Nanobody substitutions against a VOC domain-containing protein

Target, a VOC domain-containing protein: MIKGFGGIFWRTRNLEAIKKWYSDVLQVEIEDWNGTVIKPQAGNETIFSFFSENDSYFPTEQQVMLNFQVYNLDETIKHLEQIGVPLAKKKESSEFGQFIWIEDPEGRLIELWEK

Starting nanobody, numbered sequentially along the chain: QVQLQESGGGLVQAGGSLRLSCAASGSISSSHYMGWYRQAPGKEREFVAGITKRGRTFYADSVKGRFTISRDNAKNTVYLQMNSLKPEDTAVYYCAVITNFHFPAPRKLTEDDIYWGQGTQVTVSS

Here is the predicted structure of the unmutated complex.
């Protein structure tokens, strides 16, 4: 029945600021229609999962946390430093890879993951 | 309450094999992730292998190709087949059940999220 994810759509209080921030961070062009097409690459899986409402893995007032899979987390960290985006938490490593977190201009926690 | 019964540890020569078992019992009906960790003297406890309820497996790099994890969901039992054992595999091996598991989240587990077995000694002699 389900072929896969077709899109994620968020509201923003400032389109120009959010488009620039995500363009700079993700190194993609956010186009005139206020979005971009991200094509899945080999080895990319999309996780659809639920946390209990009181689980503090990400802020309890935040309903959705995006996880972007990256090719090289160390290079991503260097890029974030160059554009002045601080990490929200210390880098974590586990049997599932390496992870960092950043906060967008509107307070959304975003997870970046190298598998 | 969750109870973990480990078995199968012992003394074995390098190159040998052992099979560990861990049966989980008690009130845990949503046990979705079971695994094995080990702790050598003077070292931190480290991940060895894990398996989800649906059979997705994970291995530490140091044991890939030598160890195989499997589970029997009807018995709530996890097994670790350890082949080609090396002296550096010597450790106390702990079974764990993780009840608040969210792949791939690298969360620090609290005492409420994880249940440990008592441990079984594996000693690999040269």
């Amino acid at each position: 029945m389900i072929k896969g994810f077709g899109g994620i759509f968020w509201r923003t209080r400032n389109l120009e600021a959010i488009k620039k921030w995500y363009s700079d961070v993700l190194q993609v062009e956010i186009e005139d229609w206020n979005g971009t097409v991200i094509k899945p690459q080999a080895g990319n899986e999309t996780i659809f999962s639920f946390f209990s409402e009181n689980d503090s893995y990400f802020p309890t007032e935040q309903q959705v946390m995006l996880n972007f899979q990256v090719y090289n987390l160390d290079e991503t960290i260097k890029h974030l430093e160059q554009i002045g985006v601080p990490l929200a938490k210390k880098k974590e490593s586990s049997e599932f890879g390496q992870f960092i977190w950043i906060e967008d201009p509107e307070g959304r926690l975003i997870e970046l993951w190298e598998k | 309450q969750v109870q973990l019964q480990e078995s199968g540890g012992g003394l074995v020569q390098a190159g040998g094999s052992l099979r560990l078992s861990c049966a989980a019992s008690g009130s845990i009906s949503s046990s979705h992730y079971m695994g094995w960790y080990r702790q050598a003297p003077g070292k931190e406890r480290e991940f060895v292998a894990g398996i989800t309820k649906r059979g997705r497996t994970f291995y530490a790099d140091s044991v890939k190709g030598r160890f195989t994890i499997s589970r029997d969901n009807a018995k709530n039992t996890v097994y670790l087949q350890m082949n080609s054992l090396k002296p550096e595999d010597t450790a106390v091996y702990y079974c764990a059940v993780i009840t608040n598991f969210h792949f791939p989240a690298p969360r620090k587990l609290t005492e409420d999220d994880i249940y440990w077995g008592q441990g079984t000694q594996v000693t690999v002699s040269s």

All structures and binding outcomes here were computed from models of the interface, not measured.

Trial 1. Lysine in place of Tyr33 (CDR1) and methionine in place of Phe58 (CDR2) weakened the modelled interface. Tyr33 had only grazed the target's Glu95 and Phe96, whereas lysine formed a salt bridge with Glu95. Methionine still lay against Phe96, and the binder's Arg56 was no longer near the like charge of target Lys115. These contacts did not explain the loss, though a flexible methionine may have suited Phe96 less than an aromatic ring did.

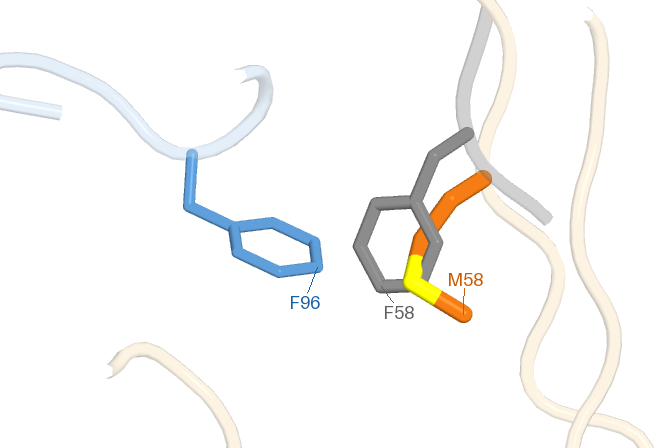
Methionine in place of Phe58 beside target Phe96, with the old side chain gray, the new one orange and the target blue. These views use one predicted model apiece and draw its polar contacts as dashes; the text counts only contacts that most of the models share.

Trial 2. The variant with tyrosine in place of both Arg56 and Phe58 showed poorer predicted binding than the parent. Arg56, in CDR2, had formed a salt bridge with target Glu45, and Phe58 had rested on target Phe96. The variant could not be placed reliably, so its contacts were unknown. Losing the charge pair was one plausible cost, and adding a hydroxyl at a nonpolar contact was another.

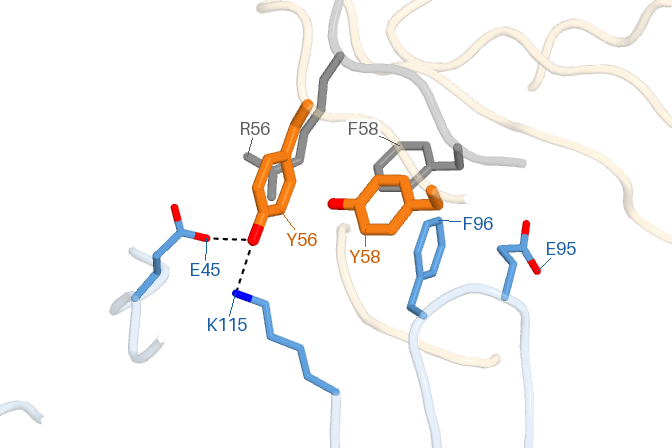
Tyrosine in place of Arg56 and Phe58, with target Glu45, Glu95, Phe96 and Lys115.

Trial 3. With glycine in place of Phe103 and lysine in place of Arg107, both in CDR3, binding was expected to fall far below the parent's. Phe103 had nestled against the target's Ile47, Phe96 and Trp113, while Arg107 had paired with Asp55 and leaned on Tyr57. No dependable binding mode emerged. Lysine kept the charge, but glycine removed a whole ring from a hydrophobic patch and probably loosened the loop, making it the likelier cause.

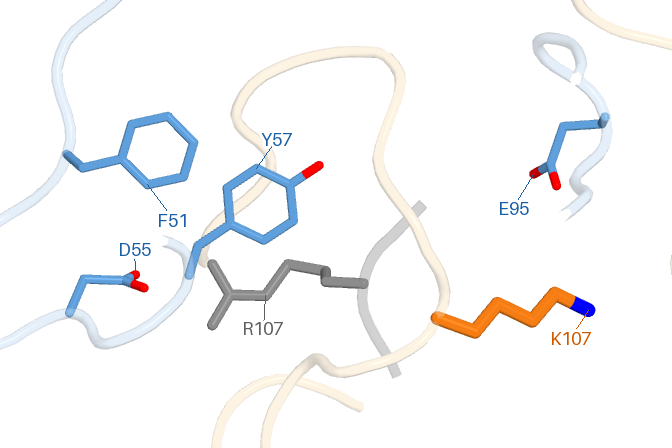
Lysine in place of Arg107, laid onto the parent's pose, with target Phe51, Asp55, Tyr57 and Glu95.

Trial 4. With glutamine in place of Asn100 and tyrosine in place of Pro106, both in CDR3, predicted binding weakened. Asn100 had hydrogen-bonded to target Asp55, but the longer glutamine only brushed Asp55 and Ser52. Pro106 had sat among the target's Tyr57, Glu92, Phe99 and Trp101. Tyrosine kept the last three as packing partners, reached Ser93 and Ser94, and made a hydrogen bond to Glu92 and a backbone one to Tyr57. Meanwhile, the binder's Pro104 lost contact with target Phe96. The new contacts may not have repaid the lost Asp55 bond and the rigidity of proline.

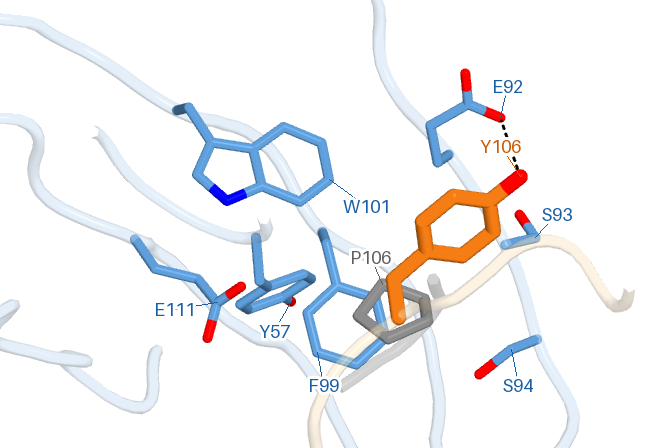
Tyrosine in place of Pro106, with target Tyr57, Glu92, Ser93, Ser94, Phe99, Trp101 and Glu111.

Trial 5. For the variant with alanine in place of Phe58 and isoleucine in place of Arg107, computed binding trailed the parent's. Its position on the target was uncertain. Alanine was probably too short to cover target Phe96, and isoleucine had no charge to offer target Asp55. Either could have accounted for the decline.

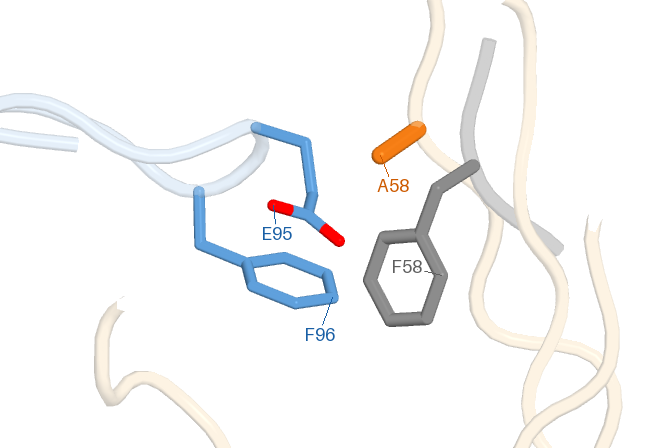
Alanine in place of Phe58, with target Glu95 and Phe96.

Trial 6. For threonine in place of Ser31 (CDR1) and aspartate in place of Glu111 (CDR3), predicted binding stayed about the same. Neither position touched the target consistently, before or after, and both substitutions preserved the side chain's general chemistry. The starting design remained the parent.

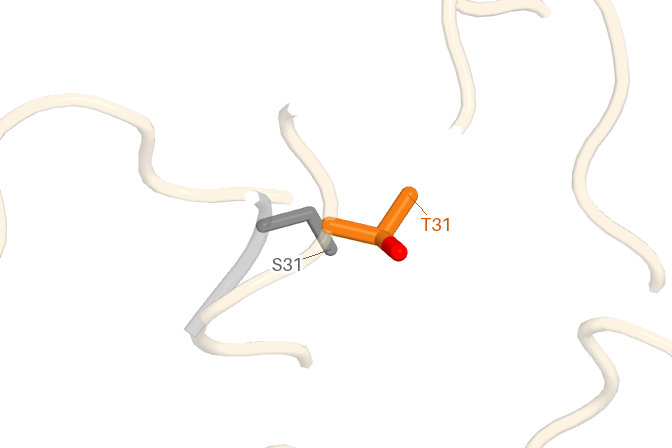
Threonine in place of Ser31, with no target residue close enough to draw.

Trial 7. Threonine in place of Ser31, valine in place of Thr99 and tyrosine in place of Phe103 strengthened the modelled interface. Binder positions 31 and 99 made no lasting target contact in either form. Tyr103 kept the ring's contacts with the target's Ile47, Phe96 and Trp113, and added a hydrogen bond to Glu45. A hydroxyl reaching an acid at the edge of a hydrophobic patch was the clearest explanation, although it was not tested alone. This variant became the parent.

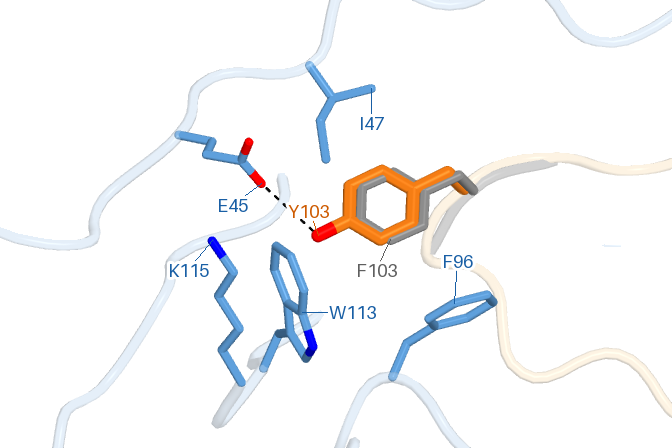
Tyrosine in place of Phe103, with target Glu45, Ile47, Phe96, Trp113 and Lys115.

Trial 8. The variant with tyrosine in place of Phe101, asparagine in place of Tyr103 and glutamine in place of Arg107 showed much poorer predicted binding. The model found no trustworthy arrangement for it. These CDR3 substitutions added a hydroxyl to a ring that had touched target Phe96, removed the ring from the Ile47, Phe96 and Trp113 patch, and took away the charge facing Asp55. Like the glycine in trial 3, asparagine probably left that patch poorly covered.

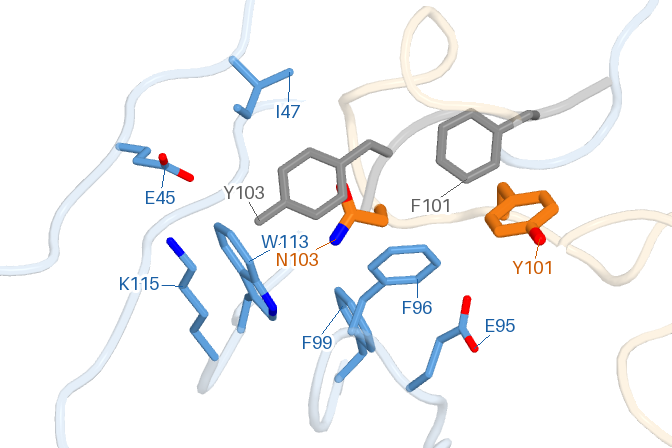
Asparagine in place of Tyr103 and tyrosine in place of Phe101, with target Glu45, Ile47, Glu95, Phe96, Phe99, Trp113 and Lys115.

Trial 9. With leucine in place of Phe58 and valine in place of Phe101, binding was expected to drop sharply from the parent's. Both rings had pressed against target Phe96, and without them the binder's placement was unresolved. Since both replacements were nonpolar, the result suggested that size or aromatic shape mattered here as well as hydrophobicity.

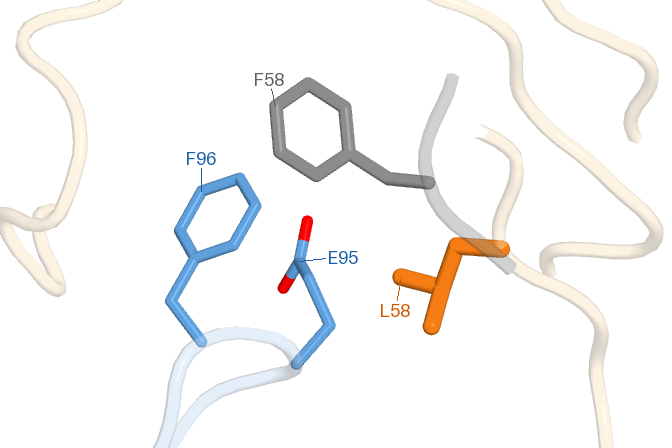
Leucine in place of Phe58, with target Glu95 and Phe96.

Trial 10. With isoleucine in place of Tyr33 and tryptophan in place of Arg107, predicted binding weakened greatly. Tyr33 had only skimmed target Phe96, whereas Arg107 had engaged Asp55 and Tyr57. The modelled complex was too uncertain to show new contacts. Tryptophan brought bulk and could not keep the salt bridge, but isoleucine might also have disturbed the binder's own loops.

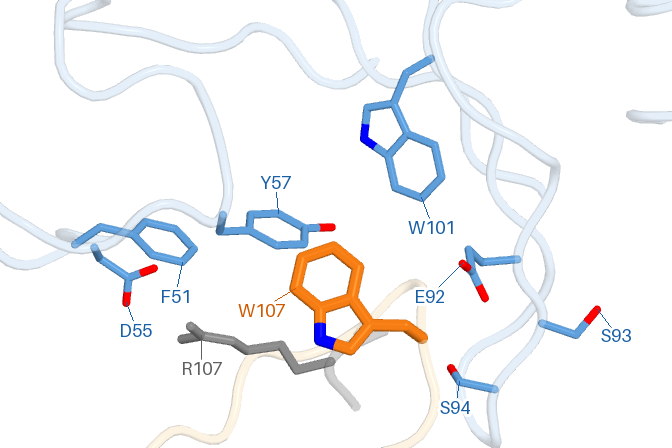
Tryptophan in place of Arg107, laid onto the parent's pose, with target Phe51, Asp55, Tyr57, Glu92, Ser93, Ser94 and Trp101.

Trial 11. For the variant with glutamate in place of Arg56 and asparagine in place of Phe58, computed binding fell far behind the parent's. No clear docking geometry was found. The charge reversal probably turned attraction to target Glu45 into repulsion, while asparagine offered target Phe96 a small polar group instead of a ring.

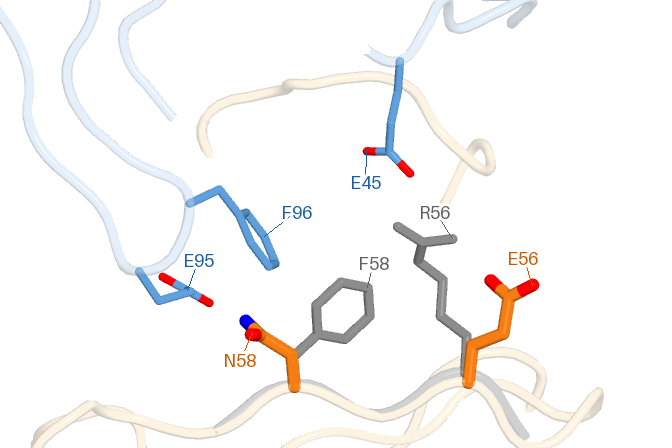
Glutamate in place of Arg56 and asparagine in place of Phe58, laid onto the parent's pose, with target Glu45, Glu95 and Phe96.

Trial 12. For leucine in place of His102 and tryptophan in place of Pro104, both in CDR3, predicted binding deteriorated severely. His102 had hydrogen-bonded to the backbone of target Phe50 and rested on Phe51. Pro104 had fitted among the target's Ile47, Phe96, Phe99 and Trp113. The variant's own contacts could not be established, but a leucine side chain cannot form hydrogen bonds, and tryptophan may have overfilled the proline's site.

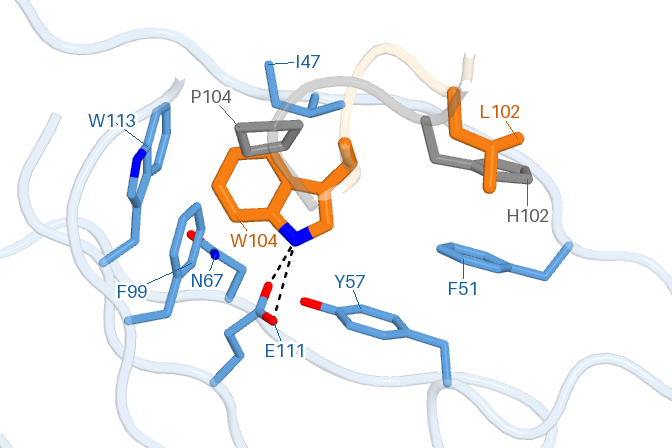
Tryptophan in place of Pro104 and leucine in place of His102, with target Ile47, Phe51, Tyr57, Asn67, Phe99, Glu111 and Trp113.

Trial 13. Glycine in place of Arg54 (CDR2) and aspartate in place of Glu111 strengthened the modelled interface. Neither position held a contact with the target before or after, but the binder's Lys108 gained a salt bridge with target Glu92. The benefit may have come indirectly, through loop shape. Asp111 had been part of the neutral pair in trial 6, which hinted at a role for glycine without proving it. Both were carried into the new parent.

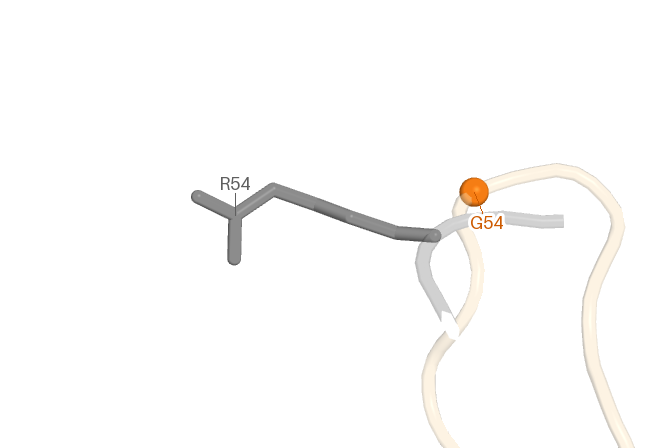
Glycine in place of Arg54, with no target residue near enough to show.

Trial 14. The variant with aspartate in place of Ile98 and glutamate in place of Asp112, both in CDR3, showed better predicted binding. Again, neither position engaged the target steadily. The binder's Asn100 recovered its hydrogen bond to target Asp55, absent in the parent, while Pro106 and Lys108 both lost contact with target Glu92. This suggested a shift in the loop, though the contacts did not explain the net gain. This variant became the parent.

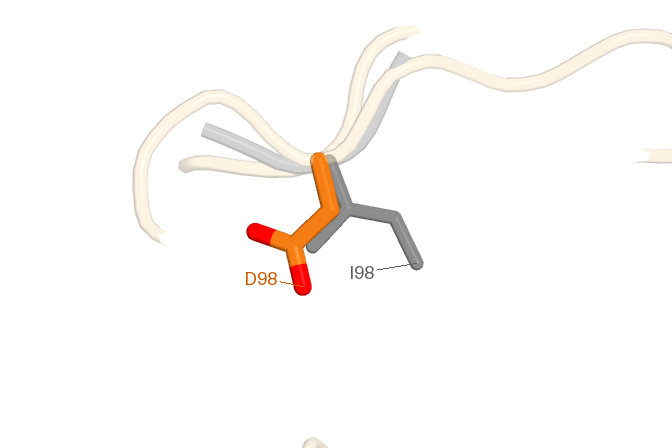
Aspartate in place of Ile98, with no target residue within drawing range.

Trial 15. With threonine in place of Tyr33, lysine in place of Ala105 (CDR3) and lysine in place of Arg107, binding was expected to decrease relative to the parent. Threonine lost Tyr33's faint contacts with the target's Glu95 and Phe96. Lys105 kept alanine's contact with Tyr57 and reached Phe51. Arg107 had no persistent target contact in this parent, and its replacement merely grazed target Ser94. These small changes gave no clear explanation, although putting a charge against two aromatic rings may have been costly.

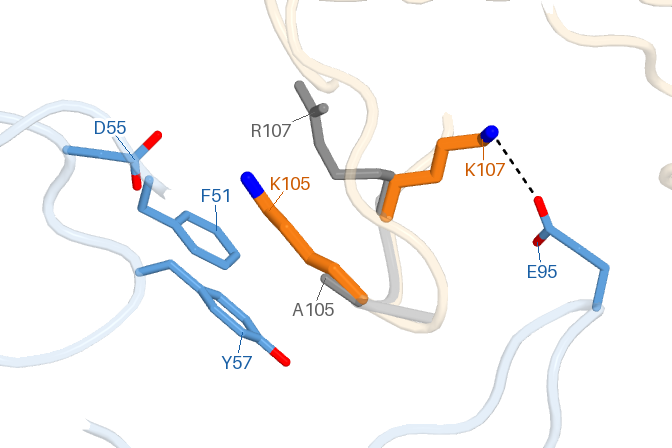
Lysine in place of Ala105 and Arg107, with target Phe51, Asp55, Tyr57 and Glu95.

The best design was the variant from trial 14, with far better predicted binding than the start and a moderately confident interface. It carried Thr31, Gly54, Asp98, Val99, Tyr103, Asp111 and Glu112.

Final nanobody: QVQLQESGGGLVQAGGSLRLSCAASGSISSTHYMGWYRQAPGKEREFVAGITKGGRTFYADSVKGRFTISRDNAKNTVYLQMNSLKPEDTAVYYCAVDVNFHYPAPRKLTDEDIYWGQGTQVTVSS

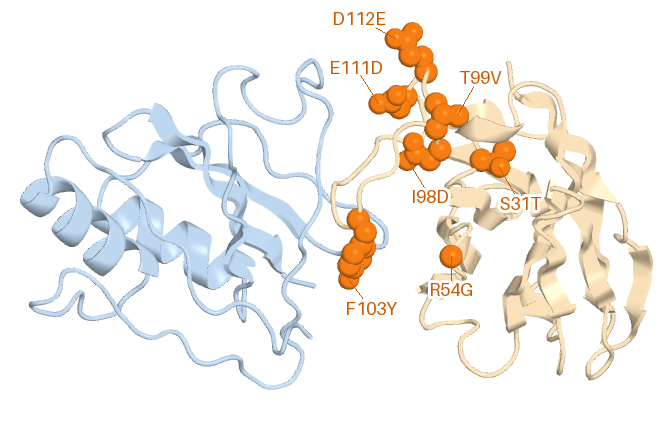
The final complex, with the target pale blue, the binder pale orange and side chains that differ from the start as orange spheres.

The predictions favored a binder that covered the target's aromatic surface with rings and compact side chains. In CDR3, Tyr103 lay on target Ile47, Phe96 and Trp113 while hydrogen-bonding to Glu45. Pro104 fitted against Ile47, Phe99 and Trp113, Ala105 against Tyr57, and Pro106 against Tyr57, Phe99 and Trp101. The binder's Phe58 and Phe101 both met target Phe96.

The favored polar contacts were binder Arg56 with target Glu45, Asn100 with Asp55, and His102 with the Phe50 backbone, its ring resting on Phe51. From the binder's framework, Tyr37 hydrogen-bonded to target Glu95 and Phe47 lay against it. Every variant that replaced Tyr33 or Arg107 fared worse, although neither was among the final design's main contacts.

Since substitutions were always combined, advice on single positions remained an inference. The predictions argued against losing the rings at binder positions 58, 101 and 103, enlarging residues 104 to 106, removing the positive charge at 56, or disturbing the hydrogen bonds at 100 and 102. They favored keeping this core, with a hydroxyl on the ring at 103, and varying loop positions that did not touch the target.